Side-chain swaps in a nanobody directed at a PRC-barrel domain protein

The target is a PRC-barrel domain-containing protein from Nitrososphaerota.

Target sequence: MDWKEISNSKKVVRASDQRLCGNVFAEYNENIIVIQGVEIKSREYMIPKSKVDHYDGKEVYLSIPYDKLSEFDF

Starting nanobody, numbered sequentially along the chain: QVQLQESGGGTVQPGGSLKLSCSAAPEPGTSIRAMGWFRQAPGQEREFVAGIQWRTDKTYYADSVKGRFTISRDNAMNAVYLQMNSVKAEDTAVYYCAANVNHNIPFFSELYDYWGQGTQVTVSS

Predicted structure:
């Protein structure tokens, strides 16, 4: 998985239930930083790479459902 | 708007110590979410040194400074400090204070909204 391309292109991230989580901003250690929203309203998540299910060449899909995203709030 | 002013830079011998200070003056209604220190040596990109998340007081450090540098903040206010101990020649750089009002993440320079003018730290024998 090419995390440099994915983060440089700010690829969309979806939960296992396909709900929108935000965009890949960067890597940090064995995690990805996902940012949802803009400016003051933004949410930032630090999601372990082990929670990424797959990348289809366009979007990143997590192995966790959207309602668990708050466990990774930064 | 947040105005930032660094102080405390100067020349220090290897193995010595130096303390940098940064005062922040946010406009009313502006809330700081993170503050950090970055540095830039000649011919190099600006790099993260240390940062603090305002909400949690959690601190973050670049691997190159862990155990030697300590970031702290003033409880009375919008000020941060960088205690630099056991300094090395590689620590020579211009040090910048930065403030983030849009993001809680303290270690990515591109997320910071406001920057100080920088203060020079020179480590020499």
């Amino acid at each position: 998985m090419d995390w440099k391309e994915i983060s440089n292109s700010k690829k969309v991230v979806r939960a296992s239930d396909q709900r929108l989580c935000g965009n890949v901003f960067a890597e940090y250690n064995e995690n990805i930083i996902v940012i949802q929203g803009v400016e003051i309203k933004s949410r930032e998540y630090m999601i372990p790479k082990s929670k990424v299910d797959h990348y289809d060449g366009k979007e990143v899909y997590l192995s966790i459902p959207y309602d668990k995203l708050s466990e990774f709030d930064f | 708007q947040v105005q930032l002013q660094e102080s405390g830079g100067g020349t220090v011998q290897p193995g010595g110590s130096l303390k940098l200070s940064c005062s922040a003056a946010p406009e009313p209604g502006t809330s700081i979410r993170a503050m950090g220190w970055f540095r830039q040596a000649p011919g190099q990109e600006r790099e993260f040194v240390a940062g603090i998340q305002w909400r949690t007081d959690k601190t973050y450090y670049a691997d190159s400074v862990k155990g030697r540098f300590t970031i702290s903040r003033d409880n009375a206010m919008n000020a941060v400090y960088l205690q630099m101990n056991s300094v090395k020649a590689e620590d020579t750089a211009v040090y910048y204070c930065a403030a983030n009002v849009n993001h809680n993440i303290p270690f990515f320079s591109e997320l910071y909204d406001y920057w100080g003018q920088g203060t020079q730290v020179t480590v020499s024998s």

Every structure and every change in binding described here is computed, not measured.

The first variant carries Q53S in CDR2. The starting design cannot be placed reliably on the target, so Q53 has no assignable contacts. In the prediction, the variant looks like a better binder than the start. It takes up a defined position, with S53 hydrogen-bonded to the backbone of target F74, which suggests that a short polar side chain fits where glutamine is too long. It becomes the incumbent.

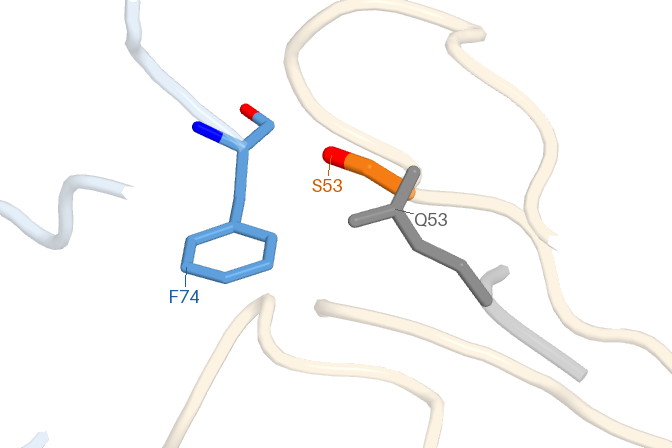
Q53S beside target F74, with the old side chain in gray, the new one in orange and the target in blue. Here and below, any dashes link polar atoms that lie close in one sampled model; some don't hold up in repeat predictions, and the text doesn't count them.

The next variant combines T56N and Y60R in CDR2 with I105V in CDR3. T56 rests on target F74 and hydrogen-bonds to its backbone, Y60 lies against target M46 and F74, and I105 touches target I33, I35, E44 and F74. The computed call on binding is unfavorable. No dependable binding mode emerges, perhaps because several contacts around F74 are disturbed at once, and the swaps are dropped.

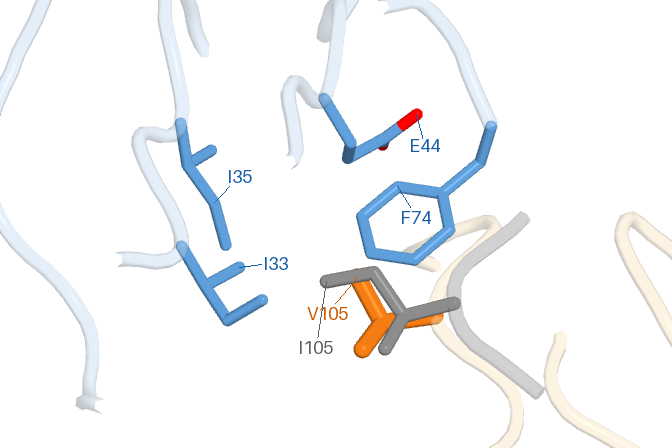
I105V with target I33, I35, E44 and F74.

R33F in CDR1, S53D in CDR2 and H103S in CDR3 are tried together. R33 forms a salt bridge with target E44 and hydrogen bonds with the target loop at E39, I40 and S42. S53 bonds to the target F74 backbone, while H103 touches and hydrogen-bonds to target E44. Predicted affinity stands far below that of the incumbent, and the binder's position becomes uncertain. Removing polar partners of E44 is a plausible cause, as is the new charge near F74.

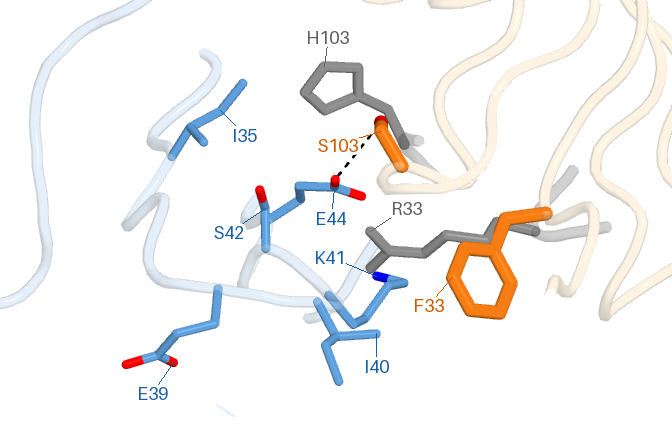
R33F and H103S near target E39, I40, S42 and E44.

I105Y alone alters the CDR3 residue that lies against target I33, I35, E44 and F74. The modelled complex is likely looser than with the incumbent. The tyrosine's contacts cannot be assigned with confidence, but its large ring and hydroxyl probably suit this mostly nonpolar site less well than isoleucine does.

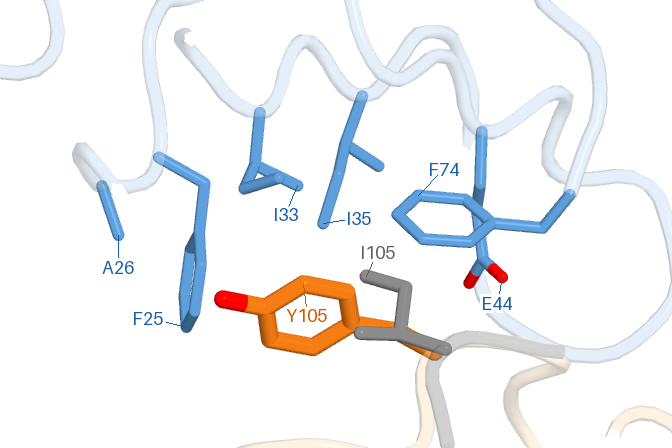
I105Y among target F25, I33, I35, E44 and F74.

Another variant joins S53N to the CDR3 swaps I105L and F107L. S53 and I105 make the contacts already described, and F107 sits against target Y28, I33, M46 and F74. If these swaps are made, binding is predicted to be poorer. The binder finds no clear placement. Both leucines preserve hydrophobicity, so shape may matter here, although S53N could also account for the result.

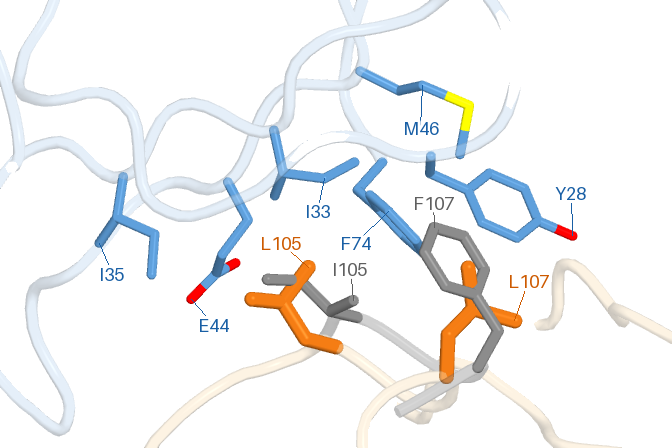
I105L and F107L with target Y28, I33, I35, M46 and F74.

H103Y, N104P and P106V all fall in CDR3. In the incumbent, H103 and the backbone of N104 hydrogen-bond to target E44, and P106 leans on target F74. This variant looks like a far better binder in the prediction and becomes the incumbent. Y103 lies against target I35 and E44, P104 meets E44 and F74, and V106 only grazes F74. Elsewhere, binder R55 gains a salt bridge to target E44, while binder R33 lets go of target E39 and I40. The larger ring at 103 may help by covering I35, but this comparison isolates none of the swaps.

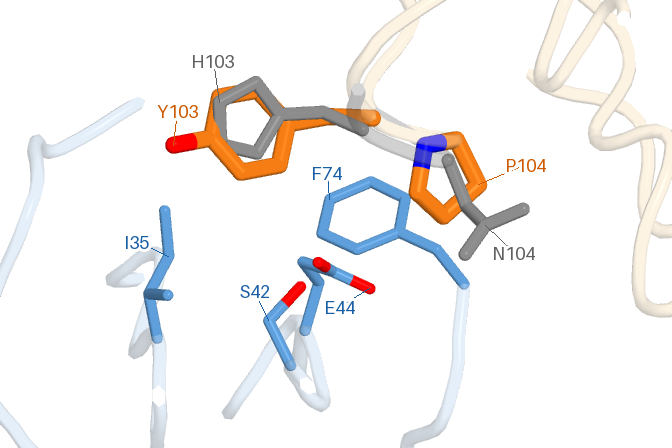
H103Y and N104P with target I35, S42, E44 and F74.

R33K, Y60N and F107G span the three CDRs. R33 now has no persistent partner, whereas Y60 and F107 both touch target M46 and F74, and F107 also reaches target Y28 and I33. Evaluated for their effect on predicted binding, the swaps are called strongly unfavorable. The complex has no well-defined arrangement, plausibly because removing both aromatic rings leaves a hydrophobic patch of the target uncovered.

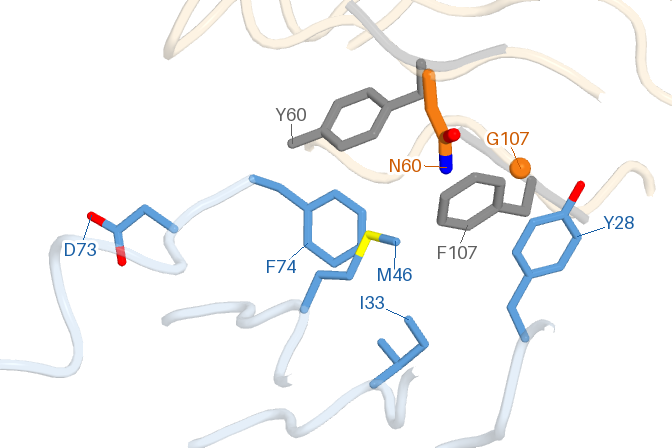
F107G and Y60N, overlaid on the incumbent's pose, with target Y28, I33, M46 and F74.

L111F enlarges a CDR3 residue that touches target F25. Computed affinity stands below that of the incumbent. F111 still touches F25, but binder F108 no longer does. The added ring may therefore compete with its neighbor for the same surface, and leucine is kept.

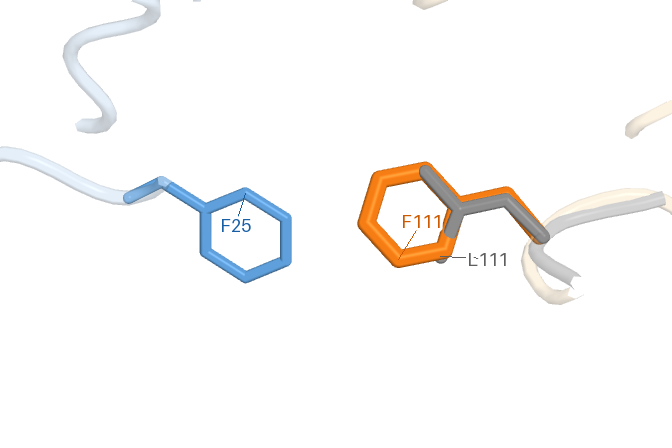
L111F beside target F25.

I105L is next tested alone. In this incumbent, I105 contacts target F25, I33, I35, E44 and F74. The complex bearing leucine is predicted to be looser. L105 loses I35 and keeps the other partners. Because the two side chains are isomers, the likely cause is the position of the branch, which in isoleucine lies next to the backbone.

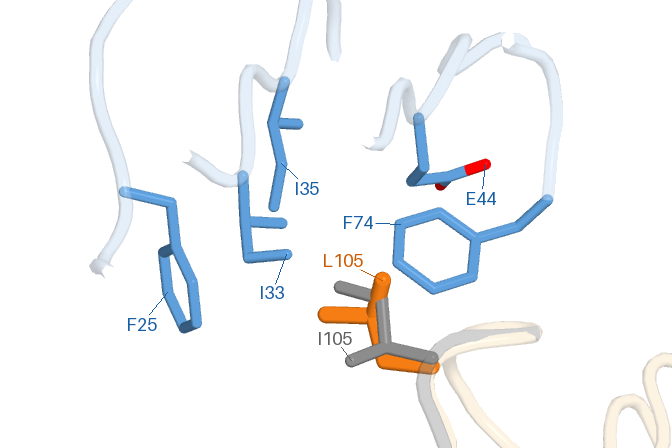
I105L among target F25, I33, I35, E44 and F74.

S53N, also taken alone, replaces the CDR2 serine that bonds to the backbone of target F74. With this swap, binding is expected to be far poorer than the incumbent's. N53 keeps the hydrogen bond, yet binder T56 loses both its bond and its packing with F74, and binder R55 loses its salt bridge to target E44. A larger side chain seems to displace the neighboring part of CDR2, which would also fit the result for the original glutamine.

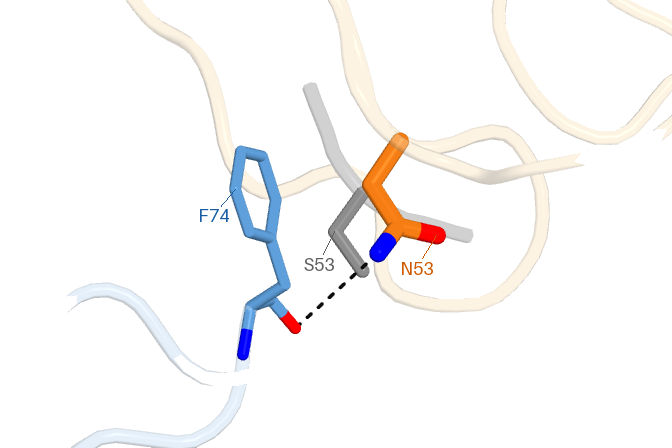
S53N beside target F74.

R33A and Y60T are combined with F108I in CDR3. R33 has no stable contact, Y60 covers target M46 and F74, and F108 lies across the target strand residues F25, A26, Y28 and I33. As modelled, the variant looks like a far worse binder than the incumbent and cannot be positioned with confidence. The smaller branched side chains probably cannot replace the broad faces of the rings, though the share of each swap is unknown.

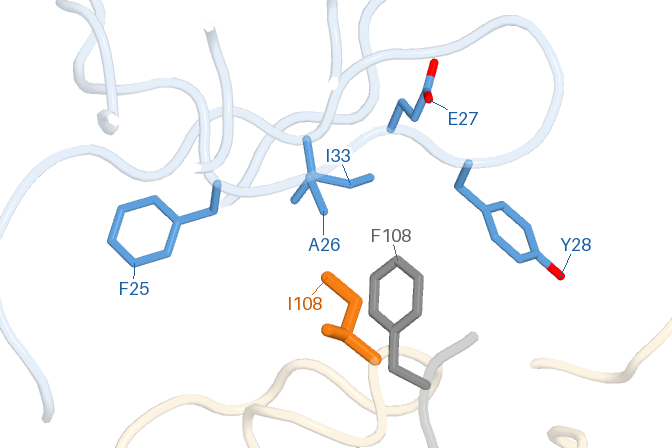
F108I with target F25, A26, Y28 and I33.

I105V, now by itself, trims a carbon from the side chain that touches target F25, I33, I35, E44 and F74. The predicted effect on binding is unfavorable. V105 retains I33, E44 and F74 but no longer reaches F25 or I35. Taken with the leucine and tyrosine results, this suggests that the site needs both the length and the shape of isoleucine.

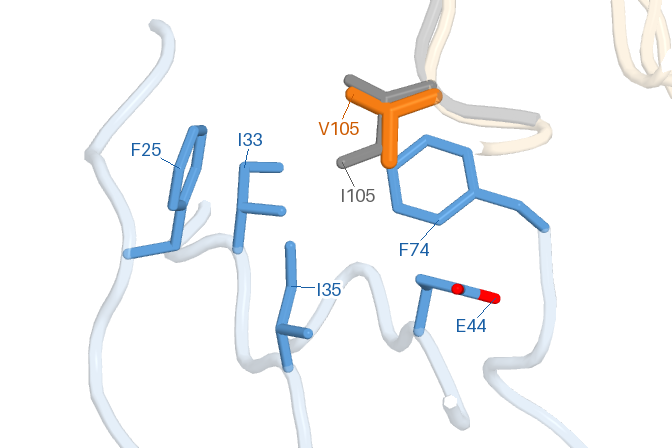
I105V among target F25, I33, I35, E44 and F74.

T30V exchanges a hydroxyl for a methyl group at a CDR1 position with no lasting target contact. Predicted affinity stands about level with that of the incumbent. V30 likewise finds no regular partner, which probably explains the indifference, and the swap is not carried forward.

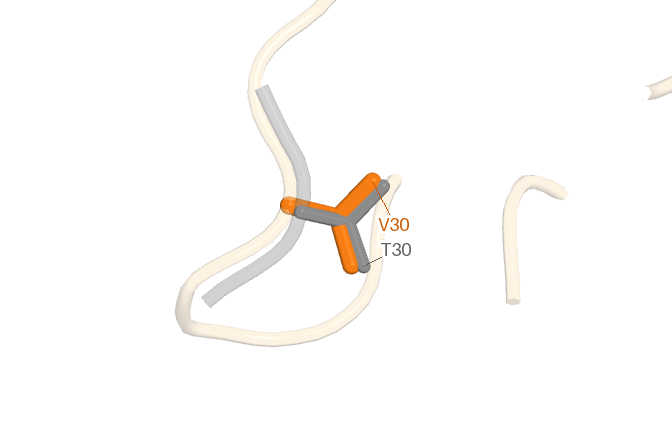
T30V, with no target residue near enough to be drawn.

P104N restores the original residue at a CDR3 position where proline rests against target E44 and F74. The modelled complex is likely tighter, and this variant becomes the incumbent. The backbone of N104 again hydrogen-bonds to E44. Binder R33 regains hydrogen bonds to target S42 and the E39 backbone, and takes over from binder R55 as the salt-bridge partner of E44. Proline lacks a backbone NH and restricts the chain, so its removal plausibly lets this network form again. The earlier CDR3 gain thus appears to come from H103Y, P106V or both.

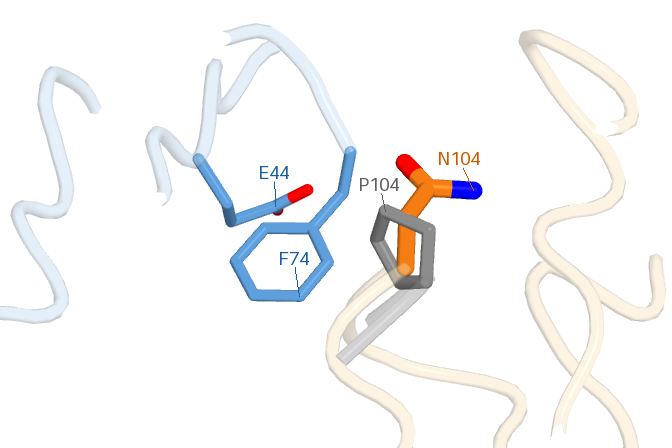
P104N with target E44 and F74.

S109E puts a negative charge at a CDR3 position that makes no consistent contact with the target. If it is made, predicted binding is likely to be comparable to the incumbent's. E109 itself stays unengaged. Binder R33 gains a bond to the backbone of target I40, and binder N102 and Y103 touch target E39, but these additions bring no evident benefit. Serine stays.

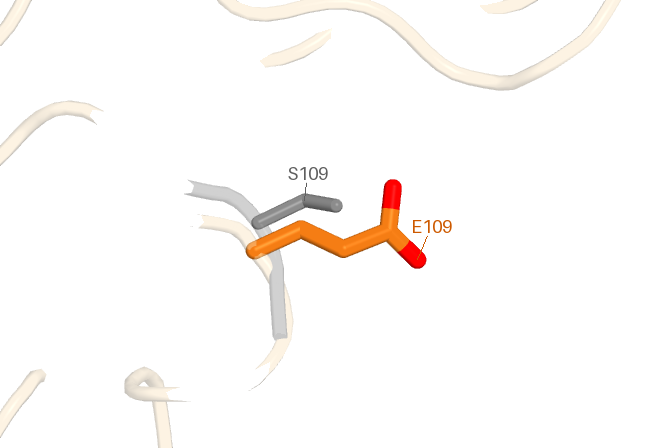
S109E, with no target residue within drawing range.

R55M and Y60W in CDR2 accompany Y103N in CDR3. R55 now forms a salt bridge with target D73 while lying against the like-charged target R43. Y60 touches target M46 and F74, and Y103 touches target I35 and E44. In the prediction, this variant looks like a worse binder than the incumbent. M55 merely rests on D73, W60 keeps the tyrosine's partners, and N103 touches only E44. Binder I105 picks up target F25, while binder R33 loses a hydrogen bond to target S42. Losing the salt bridge and the ring over I35 may outweigh any relief of repulsion, but the effects cannot be separated.

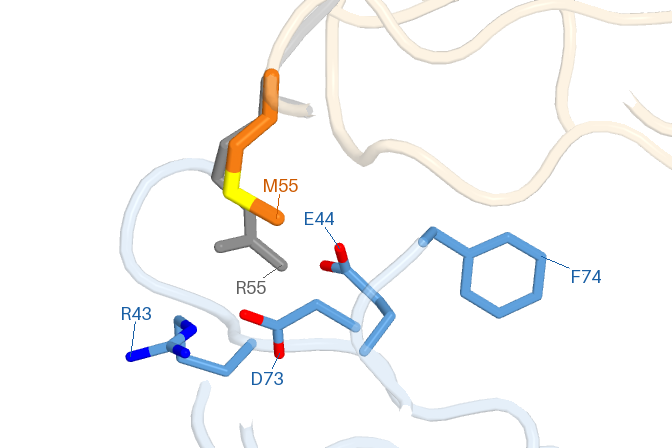
R55M with target R43, E44, D73 and F74.

T30I places a larger hydrophobic residue in CDR1, where threonine still has no steady partner. The computed call on binding is neutral. I30 does not engage the target either. Binder R33 adds a bond to the target I40 backbone and binder Y103 touches target E39, again without apparent benefit, so the incumbent is retained.

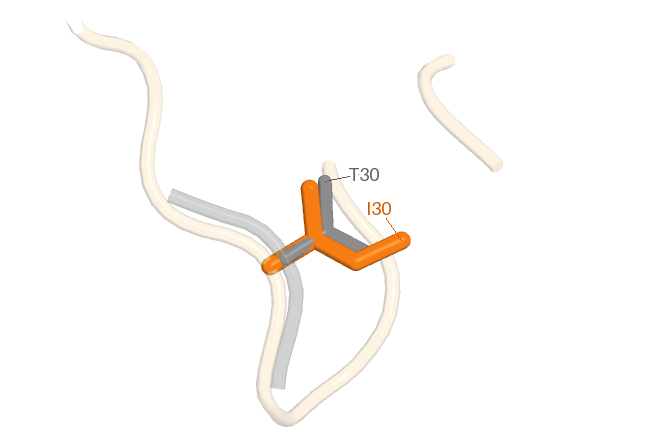
T30I, with no target residue close enough to show.

The best design overall is the incumbent established by P104N, which differs from the start by Q53S, H103Y and P106V. It is predicted to bind far better than the starting nanobody, and its interface is modelled with moderate confidence.

Final sequence: QVQLQESGGGTVQPGGSLKLSCSAAPEPGTSIRAMGWFRQAPGQEREFVAGISWRTDKTYYADSVKGRFTISRDNAMNAVYLQMNSVKAEDTAVYYCAANVNYNIVFFSELYDYWGQGTQVTVSS

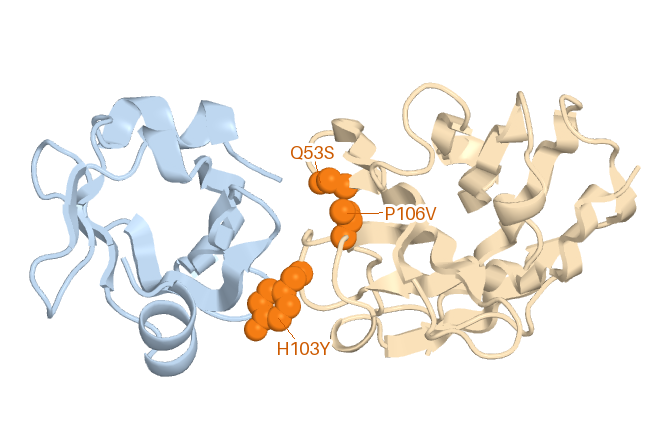
The whole final complex, with the target in pale blue, the binder in pale orange and the side chains that differ from the start as orange spheres.

The predictions favor a binder that covers the target's hydrophobic strand residues F25, Y28, I33, I35 and M46, together with F74 at the end of the chain. On the binder, that means isoleucine at 105, leucine over phenylalanine at 111, and probably aromatic rings at 60, 103, 107 and 108, although these were changed only in combination. Valine at 106 accompanies Y103 but makes little contact of its own.

Around this patch, the predictions favor a small serine at binder position 53, which joins T56 in bonding to the target F74 backbone. Target E44 is met by the backbone of binder N104 and by binder R33, which also holds the loop at target E39 and S42. Binder R55 pairs with target D73, and binder K58, never varied, bonds to the backbone of target E71 and D73. The changes to avoid are a bulkier residue at 53, proline at 104, a reshaped side chain at 105 and combinations that strip away the aromatic rings. The swaps tried at 30 and 109 leave predicted binding about the same.